A phenylalanine in a loop of the target, a PHP domain-containing protein from Chloroflexota, offers a flat, greasy ring that a helical minibinder of 94 residues can close around.

Target sequence: MPYLEFHIHTKAGSADSSITVDQLGEAAAAQGTHGLVIAEHFRVWTDWERDGFEARWGVRVYPAVEVTTNRGHIIVIGAEPAEKLPGTVEELLPYASSRGHRTIWAHPFRHYFDSIHGSQRPPFEAGLSPEELAQDPMLARADAIEAVNAICTDRENQLAAAVGALLGKPLTLGSDAHELDHVGAQRMEVLALPADIRELGDLLGELRGAAAGPAR

Starting binder: VEELIADTFLLFFDLYLKIIEKFEDDEENKFKKNFYLERFSNMYGYFISLVERYKESDGNEEAKEEFKKDILFLLEHIIDMYEELKNDKSKSSF

In silico complex, binder last:
Amino acid sequence: MPYLEFHIHTKAGSADSSITVDQLGEAAAAQGTHGLVIAEHFRVWTDWERDGFEARWGVRVYPAVEVTTNRGHIIVIGAEPAEKLPGTVEELLPYASSRGHRTIWAHPFRHYFDSIHGSQRPPFEAGLSPEELAQDPMLARADAIEAVNAICTDRENQLAAAVGALLGKPLTLGSDAHELDHVGAQRMEVLALPADIRELGDLLGELRGAAAGPAR
Amino acid sequence: VEELIADTFLLFFDLYLKIIEKFEDDEENKFKKNFYLERFSNMYGYFISLVERYKESDGNEEAKEEFKKDILFLLEHIIDMYEELKNDKSKSSF
């Protein structure tokens, strides 16, 4: 069964990542990971970069981007490298849908329980139950919810999984790797390796958050 | 190319100052200020990576053209953020 890793940053597009592209390729190949969703902070990998990586390492790449929005981070799958994306969820999610792009709401409840964030205007109102959070119309518009993010606390992940389940949304897992030893922290075992972005988008709707376990 | 690098750096410096001047450092503005600063940081980090890649190349015409193309994409986003800041009328709303 193929293994996918859904949420990775490299130095090629994410200034806060220490992972070089070559380090990622070597690690993924050694770990037996078959496909990577590369979700850089600002840019989408070109076809040139994808093809070169796949040829060198034999690991498939699905270019994406993690967009910083007014309500947290949205991973957009299928955008072109030169495509400008809206910076608010209210504009981004309908835009992505109209273009046939897929969206994952990344780590939606990161910092939700922090006392400092409770005094701020966070992406979500503090103190809400999972049932109340599931009433959020913008969460309902995302194609999938990241139910486990490796940098989040267990409580934050449990809330994301609960809200995602209440919404009836597909669930993903993400390593959110920014350092080499984070690579492989959260992998998903899938029935078939998607051949391209379109097949990945079709697969996304079937994901239920089943973990393959950490790479050895 | 060096002039483009220097000019782009000055734009980032000016954009940073515009963000800081726009938002007070209080609880009502903190989340919105951080929203702009995070996007700024992502763009600036990409800019630095482009400069590093160019300097590691032999600087031939192909490398110069790729660098200019990538910088133009970045400048479009810098300009968009200037317009967003200029038009952002909220002091405490989000």

That ring is the target's F42, and binder residues M43 and Y46 of helix 2 and F73, L74 and H77 of helix 3 gather against it. Helix 2 also runs past the target's T68 and H73, while helix 3 reaches the target's K84. Every structure here is computed, and each reported effect comes from a model's assessment of the interface, with nothing measured.

All substitutions are in the binder. Each design is compared with the reference, the best design so far, beginning with the starting binder.

## Design 1

What happens with E27Q/Y46F/H77D, which removes a charge and a hydroxyl and puts an acid in helix 3?

Result: The design is predicted to destabilize the complex severely. In the reference, binder Y46 lies against the target's F42 and R43, H77 against F42 and K84, and E27 only grazes Q120. The variant has no reliable pose. Aspartate may be a poor neighbor for the target's ring, but the three effects cannot be separated.

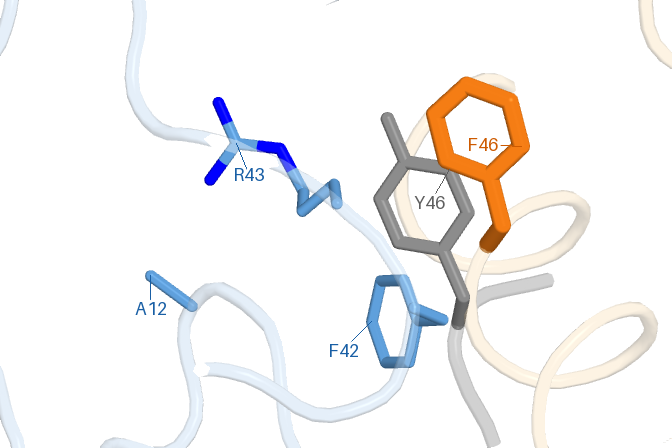
Y46F beside target A12, F42 and R43, with the old side chain gray, the new one orange and target residues blue. Here and below, any dashes link polar atoms that lie close in one sampled model; a bond that most other predictions lack is treated as absent in the text.

## Design 2

How does F31Y/F35Y/I79P fare, with hydroxyls added in helix 2 and a proline in helix 3?

Result: Predicted affinity is essentially unchanged, and the reference stays. Binder Y31 extends its contacts from the target's R121 and P122 to Q120 and P123. Y35 still covers target T68, T69 and N70, adding a hydrogen bond to the G87 backbone. Position 79 has no steady target contact, though proline's usual cost to a helix could offset gains elsewhere.

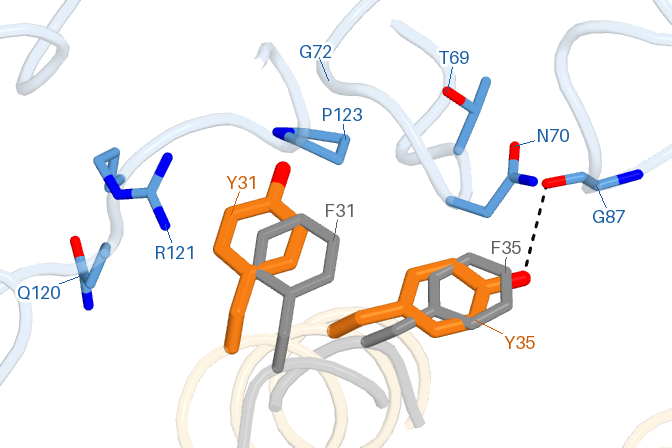
F31Y and F35Y with target T69, N70, G87 and R121.

## Design 3

What follows from E27R/R39E/D80E, two charge reversals and a longer acid?

Result: This combination is expected to reduce affinity sharply. Binder E80 barely reaches the target's K84, where D80 makes a salt bridge, and H77 loses K84 too. E39 only brushes target F42 and T68, while position 27 remains marginal. Keeping a charge, it seems, need not keep a salt bridge.

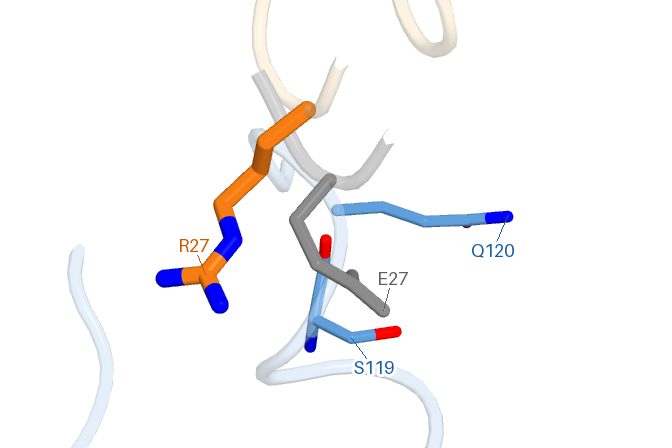
E27R near target S119 and Q120.

## Design 4

What does R39V/N42D/S49W do, with every change on helix 2?

Result: It is expected to enhance affinity and becomes the reference, carrying all three substitutions forward. Binder W49 rests on the target's A12 and R43, where serine had no steady contact, and binder F73 gains target E83. V39 keeps the contact with target T68, and D42 still touches H41 and hydrogen-bonds to T68. The broad indole is a plausible source of the gain, although it is not tested alone.

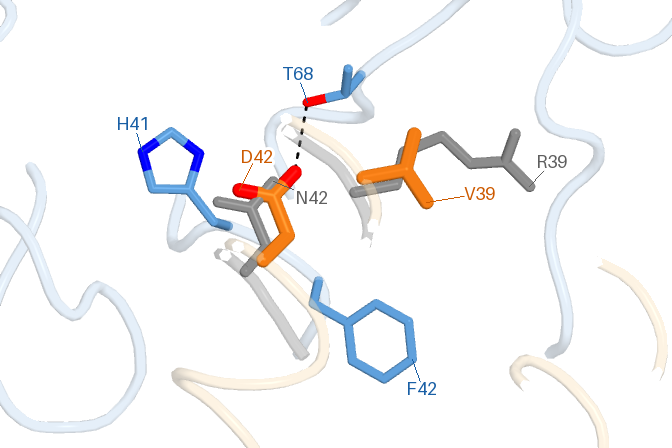
N42D and R39V with target H41, F42 and T68.

## Design 5

How does the interface respond to E38Y/M43G/F73W, two larger rings and a deleted side chain?

Result: A large destabilization of the complex is predicted, with no dependable pose. In the reference, binder E38 hydrogen-bonds to the target's H73, while M43 and F73 both touch target F42. Glycine probably uncovers that ring and loosens helix 2, and the larger residues may not fit.

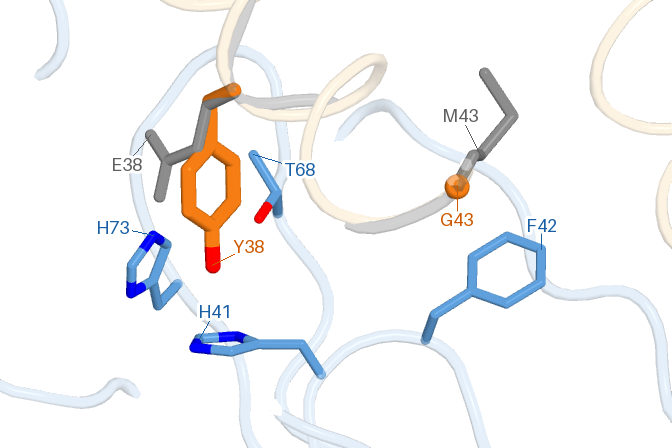
E38Y and M43G, overlaid on the earlier pose, with target H41, F42, T68 and H73.

## Design 6

What comes of F35W/E38D/D80N, each a fairly conservative exchange?

Result: Together they are expected to reduce affinity greatly, and the binder cannot be placed with confidence. Tryptophan must fit where binder F35 covers target T68 to N70. Aspartate may fall short of the target's H73, and asparagine lacks the charge that pairs with K84.

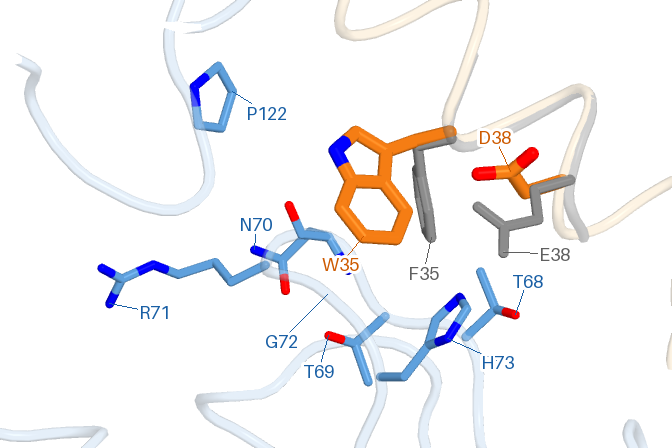
F35W and E38D, overlaid on the earlier pose, with target T68, T69, N70 and H73.

## Design 7

Where does Y46E/F73V/E76Y lead, removing two rings and adding another?

Result: The complex is predicted to be strongly destabilized, and its arrangement is uncertain. Binder Y46 and F73 both lie against the target's F42 in the reference, and neither glutamate nor valine offers a comparable flat face. Y76 also removes an acid just within reach of target K84.

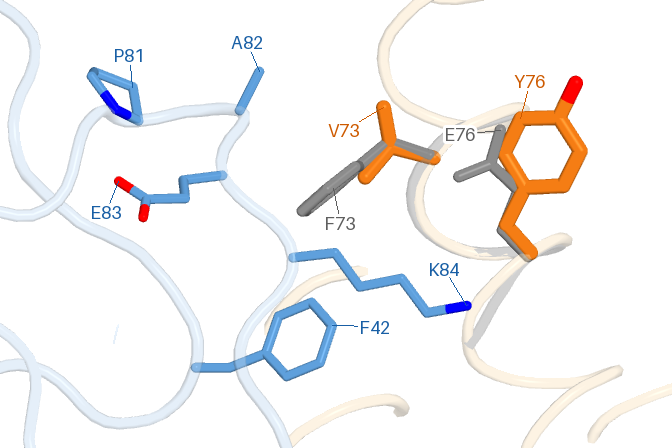
F73V and E76Y, overlaid on the earlier pose, with target F42, A82, E83 and K84.

## Design 8

What is the effect of W49Y/L74G/E76R, a smaller ring, a glycine and a charge reversal?

Result: These substitutions are expected to reduce affinity steeply, leaving no trustworthy pose. Binder L74 touches the target's F42 in the reference, so glycine likely leaves a gap. R76 could repel target K84, and tyrosine offers A12 and R43 less surface than tryptophan.

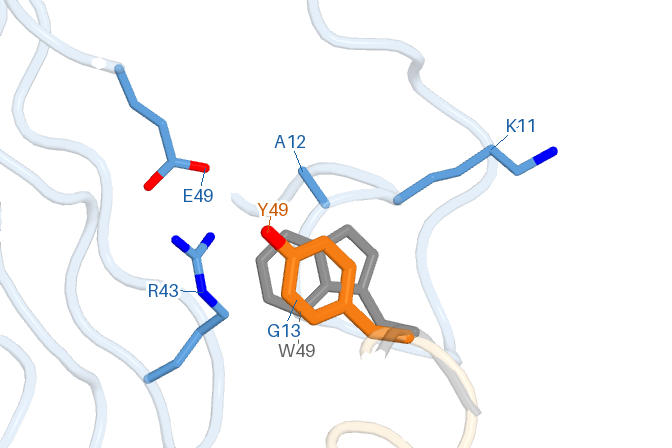
W49Y, overlaid on the earlier pose, with target A12, R43 and E49.

## Design 9

What if helix 2 takes F31G/D42Q/W49N, giving up two aromatics and an acid?

Result: The design is predicted to destabilize the complex greatly. Binder G31 loses the target's H117 and P122 and only grazes R121. N49 trades packing on target A12 and R43 for a hydrogen bond to the K11 backbone, and binder F73 loses E83. Q42 preserves the contacts of D42, so lost aromatic surface is the likelier cause.

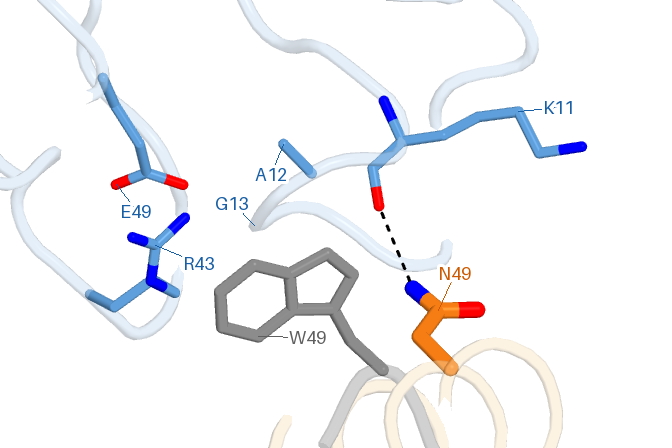
W49N with target K11, A12 and R43.

## Design 10

How does E27K/E38Q/F73Y compare, shedding two acids and adding a hydroxyl?

Result: It is expected to reduce affinity substantially. Binder Y73 keeps the target's F42 and A82 but loses E83 and K84. Q38 still hydrogen-bonds to target H73, and position 27 stays clear of the target. The hydroxyl or the altered charge may matter, but these modest contact changes do not fully explain so large a drop.

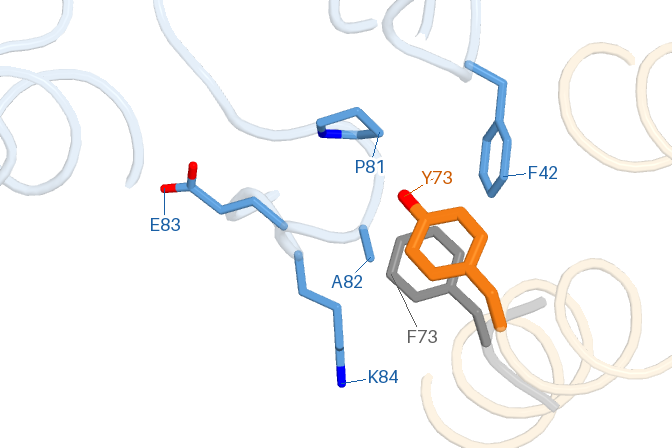
F73Y with target F42, A82, E83 and K84.

## Design 11

What do K30R/F35M/E38D bring to the early part of helix 2?

Result: They are predicted to destabilize the complex heavily. Of the target's T68 to N70, binder M35 retains only N70. D38 loses the hydrogen bond to target H73, suggesting that glutamate's length matters. R30 merely skims target I116 and H117, and binder R53 now lies near the like-charged target R43.

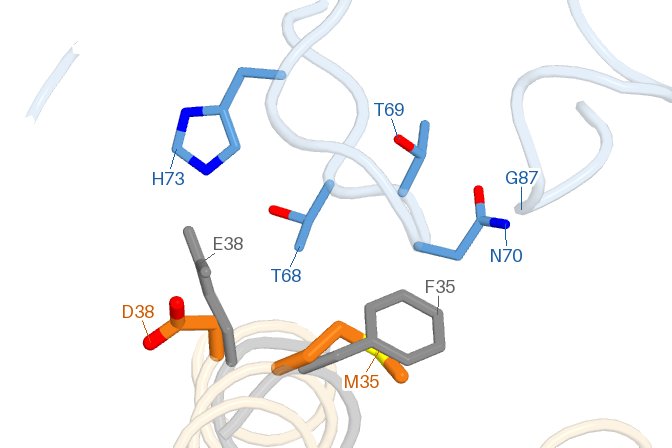
F35M and E38D with target T68, T69, N70 and H73.

## Design 12

What happens when F35Y/V39R/H77T restores an arginine between two other changes?

Result: The design is expected to reduce affinity. Binder Y35 again bonds to the target's G87 backbone, R39 touches T68 as valine does, and F31 gains N70. T77 keeps target F42 but loses K84. Since F35Y appears in a neutral design, suspicion falls on the shorter threonine or the returning arginine.

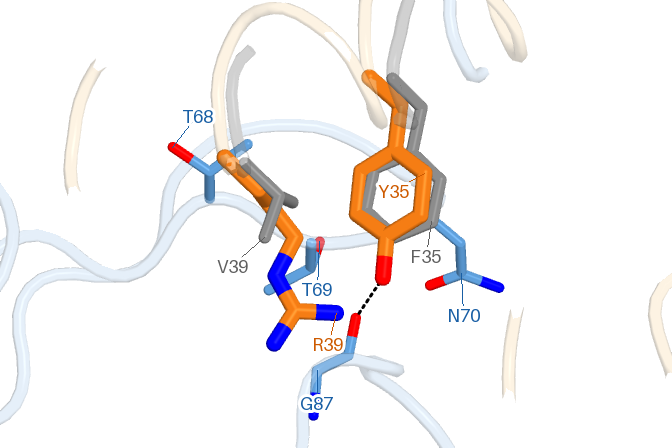
F35Y and V39R with target T68, T69, N70 and G87.

## Design 13

How about E27M/D80L/F94S, which changes a loop, helix 3 and the binder's tail?

Result: The complex is predicted to be greatly destabilized, and no convincing pose emerges. Leucine cannot reproduce binder D80's salt bridge to the target's K84, and serine removes a ring that rests on target N70. E27 has no steady contact to lose, making the other two substitutions likelier causes.

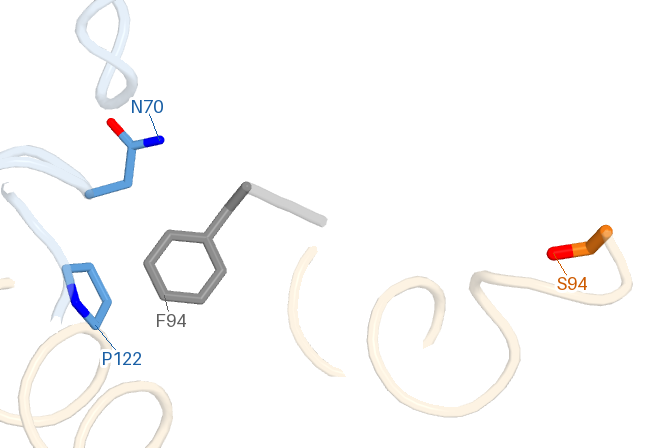
F94S, overlaid on the earlier pose, with target N70 and P122.

## Design 14

What does F31L/F73I/E76G tell us about exchanging rings for branched side chains?

Result: This set is expected to reduce affinity drastically, with the binder's placement unresolved. In the reference, binder F31 meets the target's H117 and P122, and F73 spans F42 and A82 to K84. Greasiness without a ring may be insufficient, though G76 could also weaken helix 3.

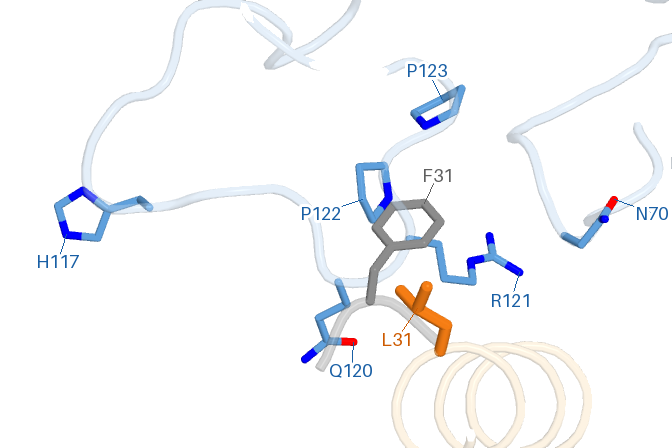
F31L with target H117, R121 and P122.

## Design 15

Where does K30M/F31W/D80N stand, with two charges removed and a ring enlarged?

Result: It is predicted to destabilize the complex. Binder W31 shifts from the target's H117 and P122 to Q120 and R121, and M30 brushes S119. N80 reaches target K84 through a hydrogen bond in place of the salt bridge. Losing that charge pairing is a reasonable explanation, though it is not isolated.

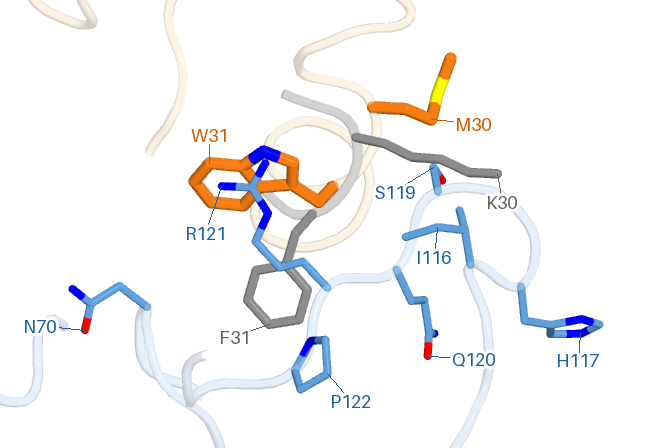
F31W and K30M with target H117, S119, Q120 and R121.

## Design 16

What becomes of the complex under Y46I/W49Q/H77Q, which replaces three rings?

Result: The substitutions are expected to reduce affinity severely, and the pose is undetermined. In the reference, binder Y46 and W49 both lie against the target's R43, and Y46 and H77 against F42. Flat rings suit both an arginine and a phenylalanine, and the replacements probably cover them less well.

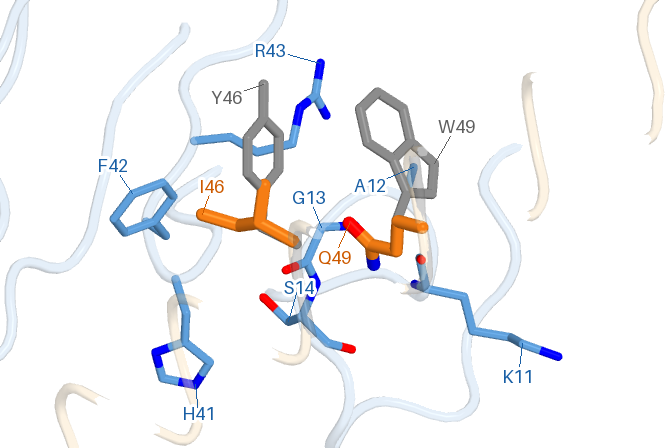
W49Q and Y46I, overlaid on the earlier pose, with target A12, F42 and R43.

## Design 17

How does helix 2 take K30H/E38D/Y46W, with an imidazole, a shorter acid and an indole?

Result: The complex is predicted to be sharply destabilized, without a credible pose. Binder K30 has no steady contact in the reference. D38 may again miss the target's H73, and W46 may crowd target F42 and R43. Every design containing E38D fares badly, so tryptophan's share is unclear.

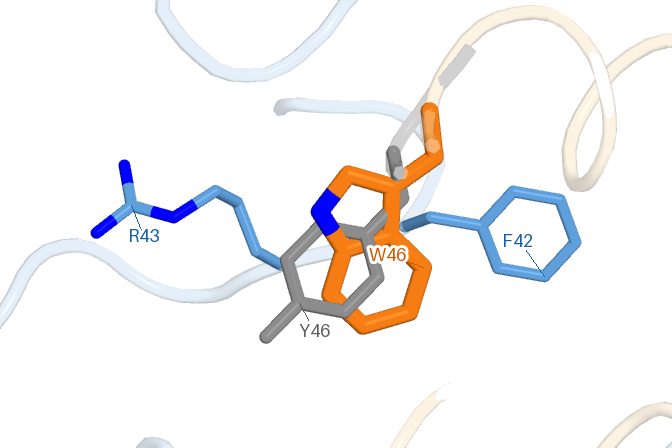
Y46W with target F42 and R43.

## Design 18

What is the outcome of F31W/Y46F/E76D, which alters two rings and shortens an acid?

Result: This design is expected to enhance affinity and becomes the reference. Binder D76 packs against the target's K84 and forms a salt bridge, where glutamate barely reached it. W31 lies on target R121, and its backbone hydrogen-bonds to that of G118. F46 keeps target F42 and R43, so the hydroxyl appears dispensable. F31W and Y46F also occur in poorer designs, showing how much the accompanying substitutions matter.

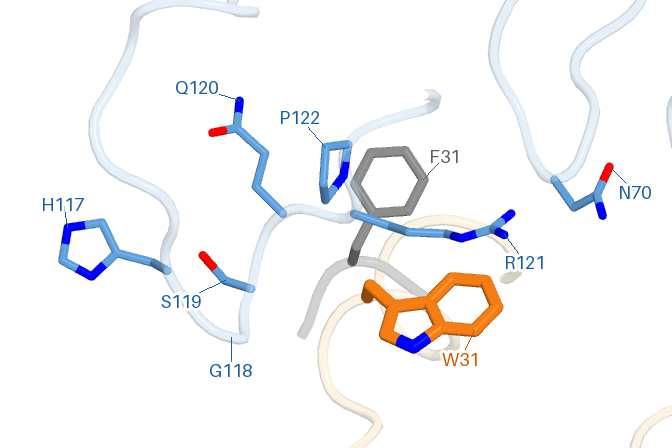
F31W with target G118, S119, R121 and P122.

## What the target wants

Design 18 is the best overall, carrying F31W/R39V/N42D/Y46F/S49W/E76D. It has a confidently modelled interface and is predicted to stabilize the complex greatly relative to the start.

Final binder: VEELIADTFLLFFDLYLKIIEKFEDDEENKWKKNFYLEVFSDMYGFFIWLVERYKESDGNEEAKEEFKKDILFLLDHIIDMYEELKNDKSKSSF

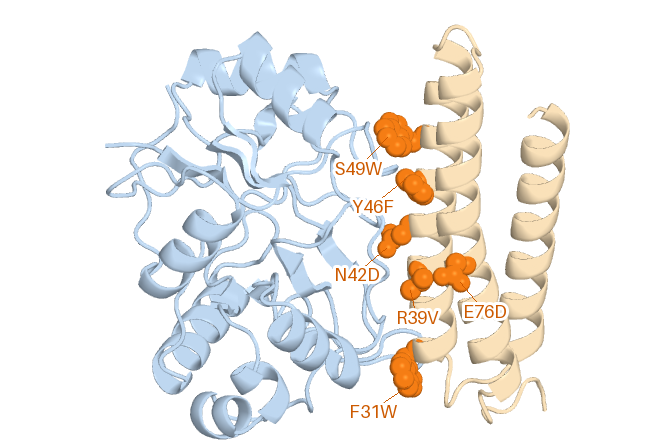
The whole final complex, with the target pale blue, the binder pale orange and side chains that differ from the start as orange spheres.

Because substitutions come in groups, the preferences of single positions are inferences. The predictions favor enclosing the target's F42 with binder M43, F46, F73, L74 and H77, and extending that surface with W49 against target A12 and R43. For the target's K84, they favor short acids at binder positions 76 and 80.

Along helix 2, they favor an aromatic at 31 against the target loop around R121, and another at 35 over target T68 to N70. Binder position 38 appears to need glutamate's reach and charge beside target H73, while V39 and D42 suit target T68.

The predictions disfavor glycine at the interface, replacing its rings with small or aliphatic side chains, shortening binder E38, and lengthening or neutralizing D80. Even a close relative of binder F73 appears best avoided.